# Designing a minibinder for a CHRD domain-containing protein

The target is a CHRD domain-containing protein from Erythrobacteraceae.

Target sequence: MIIRSLTSLAALSSLAACSTIDSDTVGFVEATYDAELNGASVVGTGDPDGTAVAQVTVTRDTDAVCYNVWNVRNIGAATGAHIHRGVAGQNGPVVAALEGAEGQGWNGCVERTGLADEILTSGPQQYYVQVHTSDYPNGAIRGQLSID

Starting binder: QRLSEKQLQKAIVKVLTAFGRALLANRPPSPEAVEAYRRFTAIGAEQPTPETERLVDQAEAAYRELQRRFGLQ

Backbone model:
């Protein structure tokens, strides 16, 4: 299933007939984490002028990880944005691809990947948000998830 | 009721997340989320910035879809 941003509501409206939501779903957020993205946090050479802010929320009951990346400044055209597993100073695998663009930010959710439980079990500091651009294909800006 | 731009943006993002989760679950948003929506979009209208306006527009779009589905005011 291709997961799109929340602003693409037509694809989501068809899901209402397919599944029953767990008993504690919409009003219960298990955790909310913040990240401040900058070039200095990229392993290797990041974009020295680039910045953004991110928030990631986790709901175990629905196995949902929702993300927002906003206030994006001073980066070139984005080629992708992701949540990765990895501690500060190390690169690691993509665990979620984010929907969006640098001009509007990234927002949406991923579901049924096991990621919600992994983040809650391992802790937010083992995950980071990173935006890639044409000029910085290995990462333009990065920030670790943290409780804030 | 004065917030810094950073504080206001984070508050609107929390509303966006709450509305996004309600849409995914196909359930009405909580009264707390609707109240926060009304409050923080009103504050945003008093002190508009380009990024705050973008976030408000996204929250309004999500709210309009929730209104359509659940008959909210």
């Amino acid at each position: 299933m291709i997961i799109r941003s929340l602003t693409s509501l037509a694809a989501l409206s068809s899901l209402a007939a397919c599944s029953t939501i767990d008993s504690d779903t919409v009003g219960f957020v298990e955790a909310t984490y913040d990240a401040e993205l900058n070039g200095a946090s990229v392993v290797g050479t990041g974009d020295p002028d680039g910045t953004a802010v991110a928030q990631v929320t986790v709901t175990r009951d629905t196995d949902a990880v929702c993300y927002n990346v906003w206030n994006v400044r001073n980066i070139g055209a984005a080629t992708g944005a992701h949540i990765h597993r990895g501690v500060a100073g190390q690169n690691g695998p993509v665990v979620a691809a984010l929907e969006g663009a640098e001009g509007q930010g990234w927002n949406g959710c991923v579901e049924r990947t096991g990621l919600a439980d992994e983040i809650l079990t391992s802790g937010p500091q083992q995950y980071y948000v990173q935006v890639h651009t044409s000029d910085y294909p290995n990462g333009a800006i990065r920030g670790q998830l943290s409780i804030d | 009721q004065r917030l810094s731009e950073k504080q206001l943006q984070k508050a609107i993002v929390k509303v966006l997340t709450a509305f996004g989760r309600a849409l995914l679950a196909n359930r009405p948003p909580s009264p707390e989320a609707v109240e926060a929506y009304r409050r923080f979009t009103a504050i945003g209208a008093e002190q508009p910035t380009p990024e705050t306006e973008r976030l408000v527009d996204q929250a309004e779009a999500a709210y309009r879809e929730l209104q359509r589905r659940f008959g909210l005011q």

Every structure and binding outcome described here is a computer prediction rather than a measurement.

Mutant 1. Two substitutions go into the binder's first helix: glutamine 9 to valine and arginine 21 to valine. Gln9 hydrogen bonds to the target's Trp70 and lies against it, while Arg21 touches target Val26 and hydrogen bonds to Thr59. The pair is predicted to impair binding severely, and the starting binder remains the working design. No reliable bound arrangement emerges. Valine is short and has no side-chain hydrogen bonding groups, so either substitution could have removed an anchor.

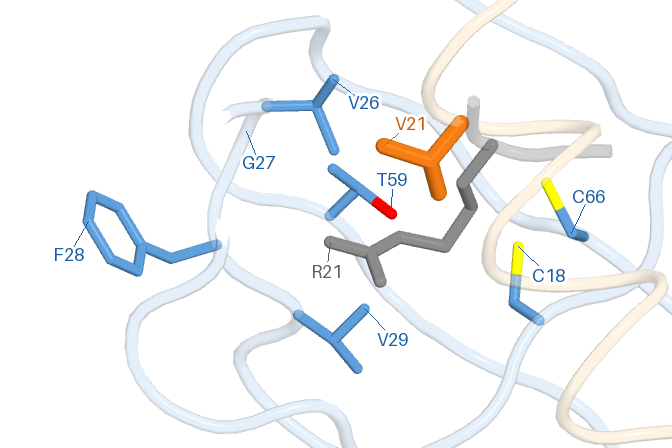
Arginine 21 to valine near target Val26, Thr59 and Cys66, with the old side chain in gray, the new one in orange and target residues in blue. Throughout, dashed lines are the polar contacts of just the one model drawn; the text follows the consensus of the predictions, so the two can differ.

Mutant 2. Lysine 14 to arginine alters a first-helix residue that only grazes the target's Gln55. Predicted binding is essentially unchanged, and Lys14 stays. The binder shifts and the arginine rests on target Thr32, but trading one long, positive side chain for another seems to add little.

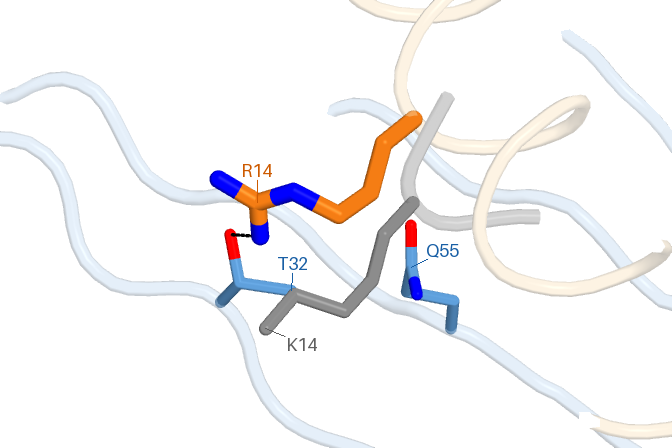
Lysine 14 to arginine, with target Thr32 and Gln55.

Mutant 3. Lysine 14 to arginine returns, joined by arginine 21 to tyrosine. The old lysine brushes target Gln55, and the old arginine meets Val26 and Thr59. This combination is predicted to impair binding and is dropped. Tyr21 hydrogen bonds to target Thr62 and Glu111 and packs against Ala64, Cys66 and Cys109. However, the binder moves, losing the hydrogen bonds from its Thr17 to target Asn68 and from its Gln58 to the backbone of target Gln104. Since Arg14 alone was neutral, the tyrosine is the likelier cause, perhaps gaining local contacts at the expense of the wider fit.

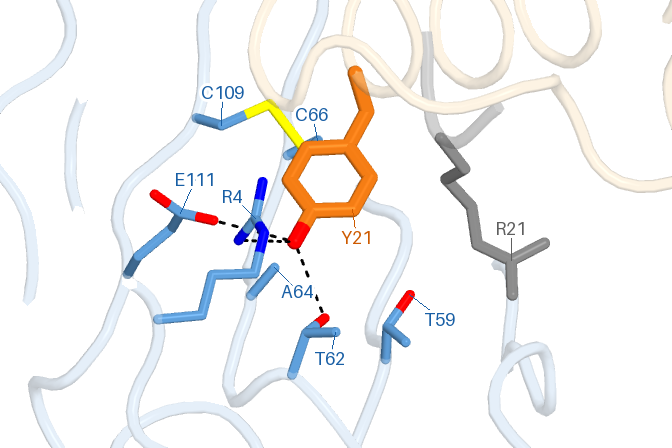
Arginine 21 to tyrosine, with target residues including Thr59, Thr62, Cys109 and Glu111.

Mutant 4. Near the end of the first helix come leucine 24 to phenylalanine and alanine 25 to valine. Leu24 sits on the target's Cys109 and Glu111, and Ala25 barely reaches Val26. Together they are predicted to improve binding, and this becomes the working design. In a shifted pose, Phe24 spreads across target Ala64, Cys109, Val110 and Glu111, while Val25 settles against Val26 and Thr62. Larger hydrophobic side chains probably cover this patch more fully, though the gain cannot be assigned to either one.

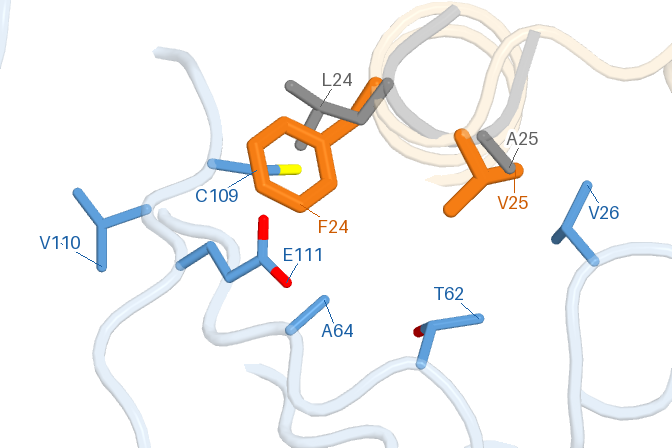
Leucine 24 to phenylalanine and alanine 25 to valine, with the old binder overlaid on the new pose and target Val26, Thr62, Ala64 and Cys109 to Glu111.

Mutant 5. Phenylalanine 24 to glutamine is paired with alanine 33 to leucine in the second helix. Phe24 covers the target patch around Cys109, whereas Ala33 hardly touches target Ile21. The mutant is predicted to impair binding sharply and is set aside. Gln24 holds on to Cys109 alone, and Leu33 finds target Gly27 and Phe28. As the binder shifts, its Lys14 loses a salt bridge to target Asp22 that is present in the working design. Losing the ring's broad nonpolar surface is a plausible cause, but the bulkier leucine may contribute.

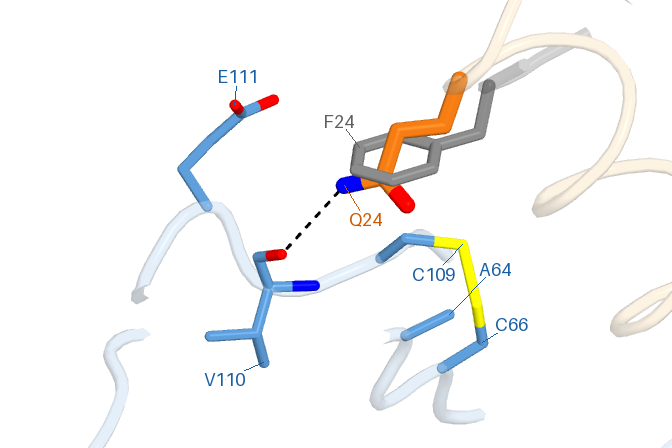
Phenylalanine 24 to glutamine, with target Ala64, Cys66 and Cys109 to Glu111.

Mutant 6. This mutant combines phenylalanine 24 to proline, alanine 33 to leucine and phenylalanine 40 to tyrosine. Phe24 lies on the Cys109 patch, and in the second helix Ala33 grazes target Ile21 and Phe40 rests on Ser14. Predicted binding is greatly impaired, so none is kept. Neither Pro24 nor Tyr40 keeps a stable hold on the target, and Leu33 merely brushes Thr25. Proline removes the ring and lacks the backbone NH that a helix uses for hydrogen bonding, making it a natural suspect.

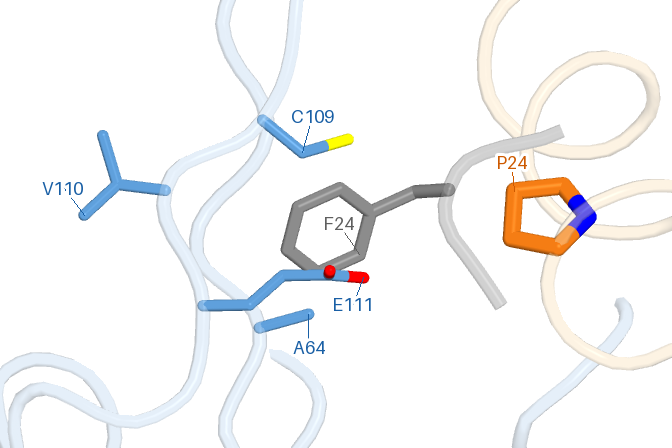
Phenylalanine 24 to proline, with target Ala64 and Cys109 to Glu111.

Mutant 7. The second helix receives glutamate 32 to glutamine and phenylalanine 40 to lysine. Glu32 lightly touches the target's Thr20 and Ile21, and Phe40 leans on Ser14. The prediction shows no real change in binding, and the working design stands. Neither new side chain makes a lasting target contact, which suggests that the original contacts contribute little.

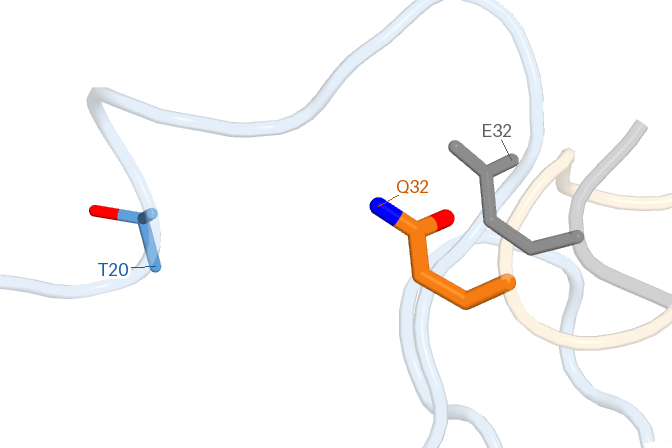
Glutamate 32 to glutamine, with target Thr20.

Mutant 8. Back in the first helix, the substitutions are lysine 14 to leucine and valine 25 to tyrosine. Lys14 lies against target Cys18 and forms the salt bridge with Asp22, while Val25 touches Val26 and Thr62. They are predicted to impair binding heavily and are discarded. The pose changes, leaving Leu14 on target Gln55 and Tyr25 on Thr62 and Ala64. Leucine cannot pair with a negative charge, and tyrosine may be too large for the spot valine fills. Either could explain the loss.

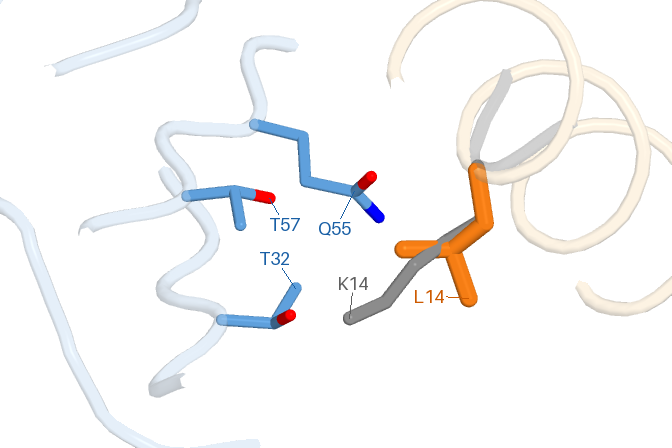
Lysine 14 to leucine, with the old binder overlaid on the new pose and target Thr32, Gln55 and Thr57.

Mutant 9. Alanine 11 to glutamate and phenylalanine 24 to tyrosine in the first helix accompany arginine 54 to lysine in the third. Ala11 skims target Cys18, Phe24 covers the Cys109 patch, and Arg54 packs against Gln104. The set is predicted to impair binding greatly and goes no further. Glu11 finds no steady partner, Tyr24 retains only target Glu111, and Lys54 just reaches Gly103. The binder's Lys14 again loses its salt bridge. The tyrosine hydroxyl may suit the largely nonpolar patch poorly, although the other substitutions cloud that reading.

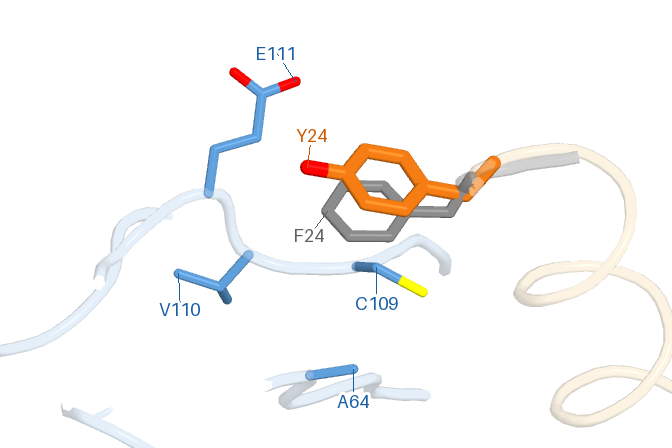
Phenylalanine 24 to tyrosine, with target Ala64 and Cys109 to Glu111.

Mutant 10. Valine 13 to leucine changes a first-helix residue nestled against Asn68 and Trp70 on a target strand. This single substitution is predicted to impair binding drastically, so Val13 stays. The binder no longer has a dependable pose, leaving no new contacts to interpret. Leucine is also hydrophobic but reaches farther, so the likely problem is a lack of room.

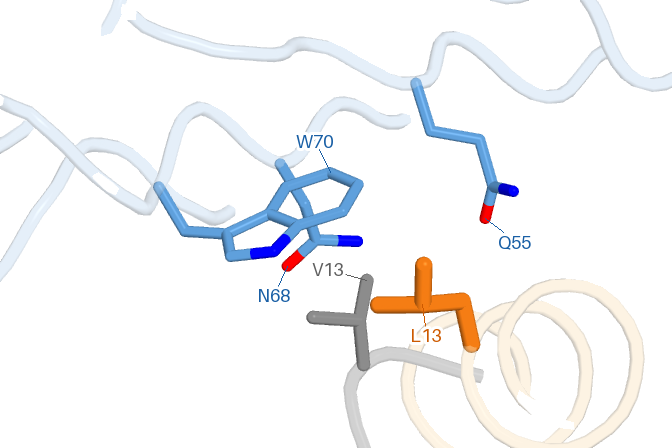
Valine 13 to leucine, with target Gln55, Asn68 and Trp70.

Mutant 11. Glycine 20 to glutamine adds a side chain where the first helix scarcely touches the target's Cys109. It is predicted to improve binding and joins the working design. With some repositioning of the binder, Gln20 hydrogen bonds to target Asn68 and Asn107 and packs against the latter. Its amide can both donate and accept hydrogen bonds, a good match for asparagines. Glutamine also favors a helix more than glycine does, which may help.

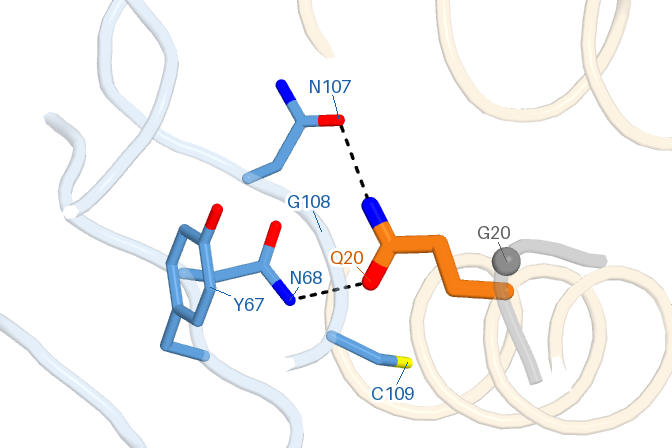
Glycine 20 to glutamine, with target residues including Asn68, Asn107 and Cys109.

Mutant 12. Glutamate 32 to glutamine is now made alone, at a point where Glu32 packs against target Thr20 and Ile21. Predicted binding stays about level, and the glutamate is retained. Gln32 has no persistent target contact. As in mutant 7, the charge at this position appears dispensable.

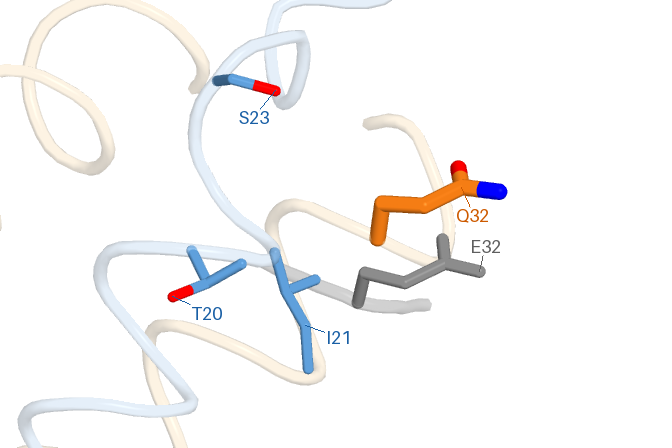
Glutamate 32 to glutamine, with target Thr20, Ile21 and Ser23.

Mutant 13. Phenylalanine 40 to tyrosine is also made alone. In the current pose, Phe40 touches the target's Leu6 and Leu15. The substitution is predicted to make little difference to binding and is not adopted. The binder shifts, and Tyr40 has no consistent partner. Phe40's own partners vary between designs, suggesting a loose, peripheral contact.

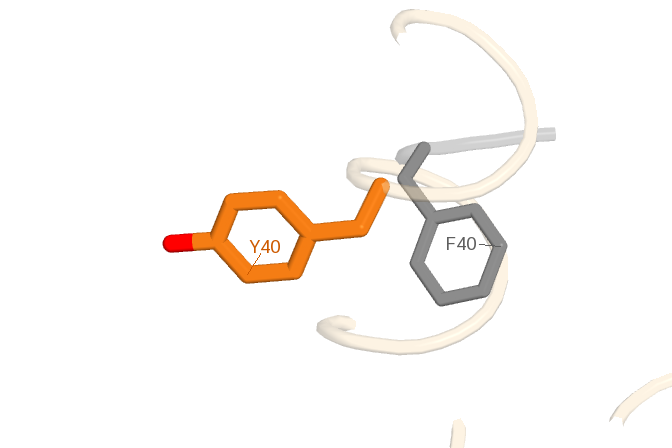
Phenylalanine 40 to tyrosine, with the old binder overlaid on the new pose and no target residue near enough to draw.

Mutant 14. Each helix takes a substitution: phenylalanine 24 to glutamine, glutamate 32 to lysine and glutamate 51 to aspartate. Phe24 covers the Cys109 patch, Glu32 touches target Thr20 and Ile21, and Glu51 hydrogen bonds to the backbone of Asn71. Binding is predicted to be much impaired, and the working design is unchanged. Gln24 touches target Cys109 and bonds to the Val110 backbone, Lys32 makes only glancing contacts, and Asp51 gains a salt bridge to Arg73. These new polar links apparently cannot offset what is lost. The missing ring, shared with mutant 5, is a likely factor but is not isolated.

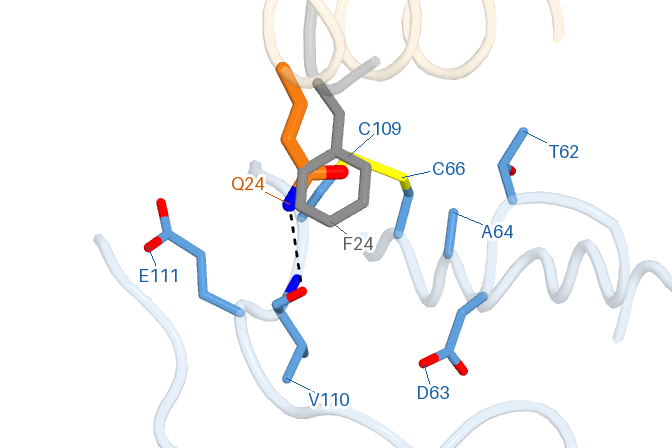
Phenylalanine 24 to glutamine, with target residues including Ala64, Cys109, Val110 and Glu111.

Mutant 15. Alanine 18 to asparagine in the first helix comes with threonine 41 to serine and glycine 44 to alanine in the second. All the old residues make faint contacts: Ala18 with target Ile21, Thr41 with Ile2, and Gly44 with Ser5 to Thr7. The trio is predicted to improve binding and is carried forward. Asn18 packs on target Ile21 and hydrogen bonds to its backbone and to Asp24, though the binder's Gln20 loses its bond to target Asn68 as the pose adjusts. Ser41 and Ala44 make no steady target contact. Asn18 offers the most visible explanation, but Ala44 could also stabilize its helix.

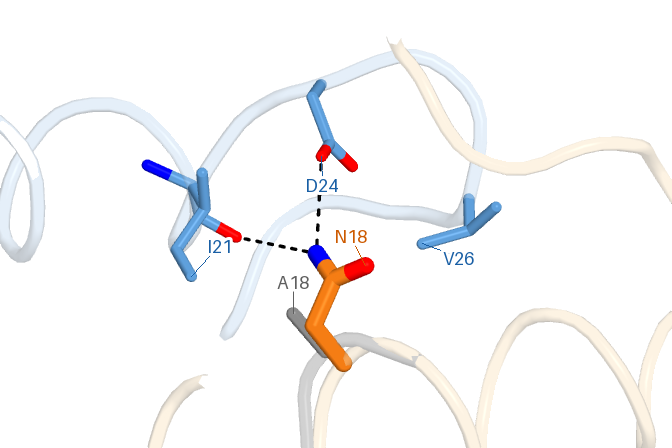
Alanine 18 to asparagine, with target Ile21, Asp24 and Val26.

Mutant 16. Glutamine 20 to glycine restores the starting residue. Gln20 now hydrogen bonds to target Asn107 and rests on Gly108. The reversal is predicted to impair binding, so glutamine stays. Gly20 is left barely touching target Cys109. Together with mutant 11, this supports a contribution from the glutamine itself, even without the Asn68 bond.

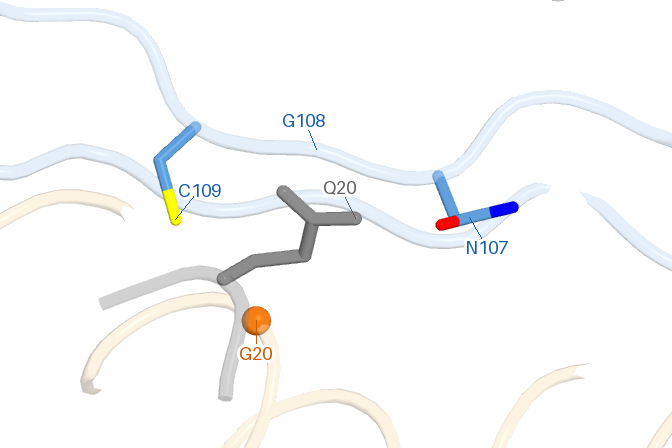
Glutamine 20 to glycine, with target Asn107, Gly108 and Cys109.

Mutant 17. Glutamine 20 to phenylalanine is combined with phenylalanine 40 to tyrosine. Gln20 meets target Asn107 and Gly108, and Phe40 now lies on Ser14 and Cys18. The pair is predicted to impair binding strongly and is rejected. Phe20 packs on Asn107 and Gly108 but cannot make the hydrogen bond, the binder's Leu16 loses touch with target Asn107, and Tyr40 has no stable contact. Because Tyr40 was neutral in an earlier background, Phe20 is the likelier cause. Filling the space is evidently not enough at this polar site.

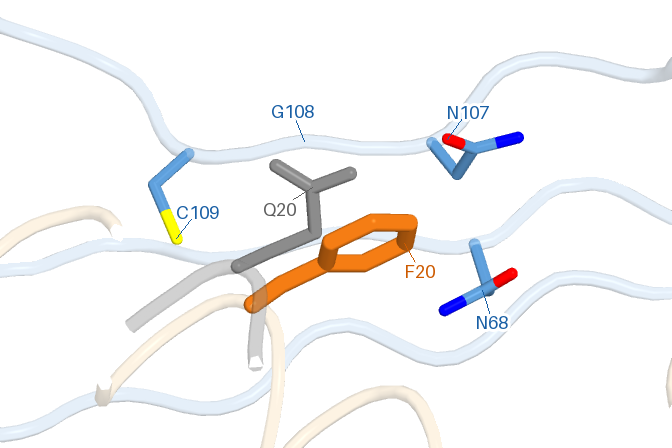
Glutamine 20 to phenylalanine, with target Asn68 and Asn107 to Cys109.

The best design overall is mutant 15, which carries Asn18, Gln20, Phe24, Val25, Ser41 and Ala44. It is predicted to bind far better than the starting binder, with a confidently modelled interface.

Final binder: QRLSEKQLQKAIVKVLTNFQRALFVNRPPSPEAVEAYRRFSAIAAEQPTPETERLVDQAEAAYRELQRRFGLQ

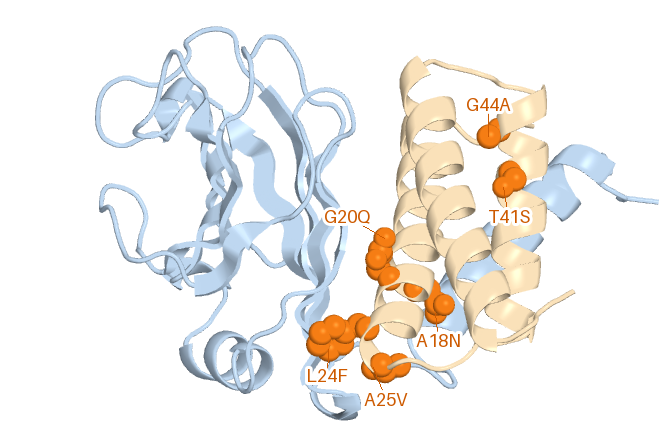
The whole final complex, with the target in pale blue, the binder in pale orange and side chains that differ from the start as orange spheres.

The predictions favor a binder whose first helix carries most of the interface. They favor a compact valine at position 13 against target Asn68 and Trp70, glutamine at 20 to hydrogen bond with Asn107, and hydrophobic cover from Phe24 over the Cys109 patch and Val25 beside Val26 and Thr62. Asn18 and a positive Lys14 suit the target stretch from Ile21 to Asp24, although their individual contributions are unresolved.

The favored design also keeps polar contacts from its Gln9 to target Trp70 and Asn71, its Thr17 to Asn68, and its Arg21 to the Ile21 backbone. Its third helix adds support through Glu51, Arg54, Leu55 and Gln58, around target Trp70, Asn71 and Gln104. Positions 32 and 40 in the second helix appear more forgiving.

The predictions argue against leucine at 13 and against glycine or, less directly, phenylalanine at 20. Every mutant that replaced Phe24 or Arg21 also fared worse, though always alongside other substitutions. Above all, they disfavor gaining a local contact at the cost of the fit along the rest of the helix.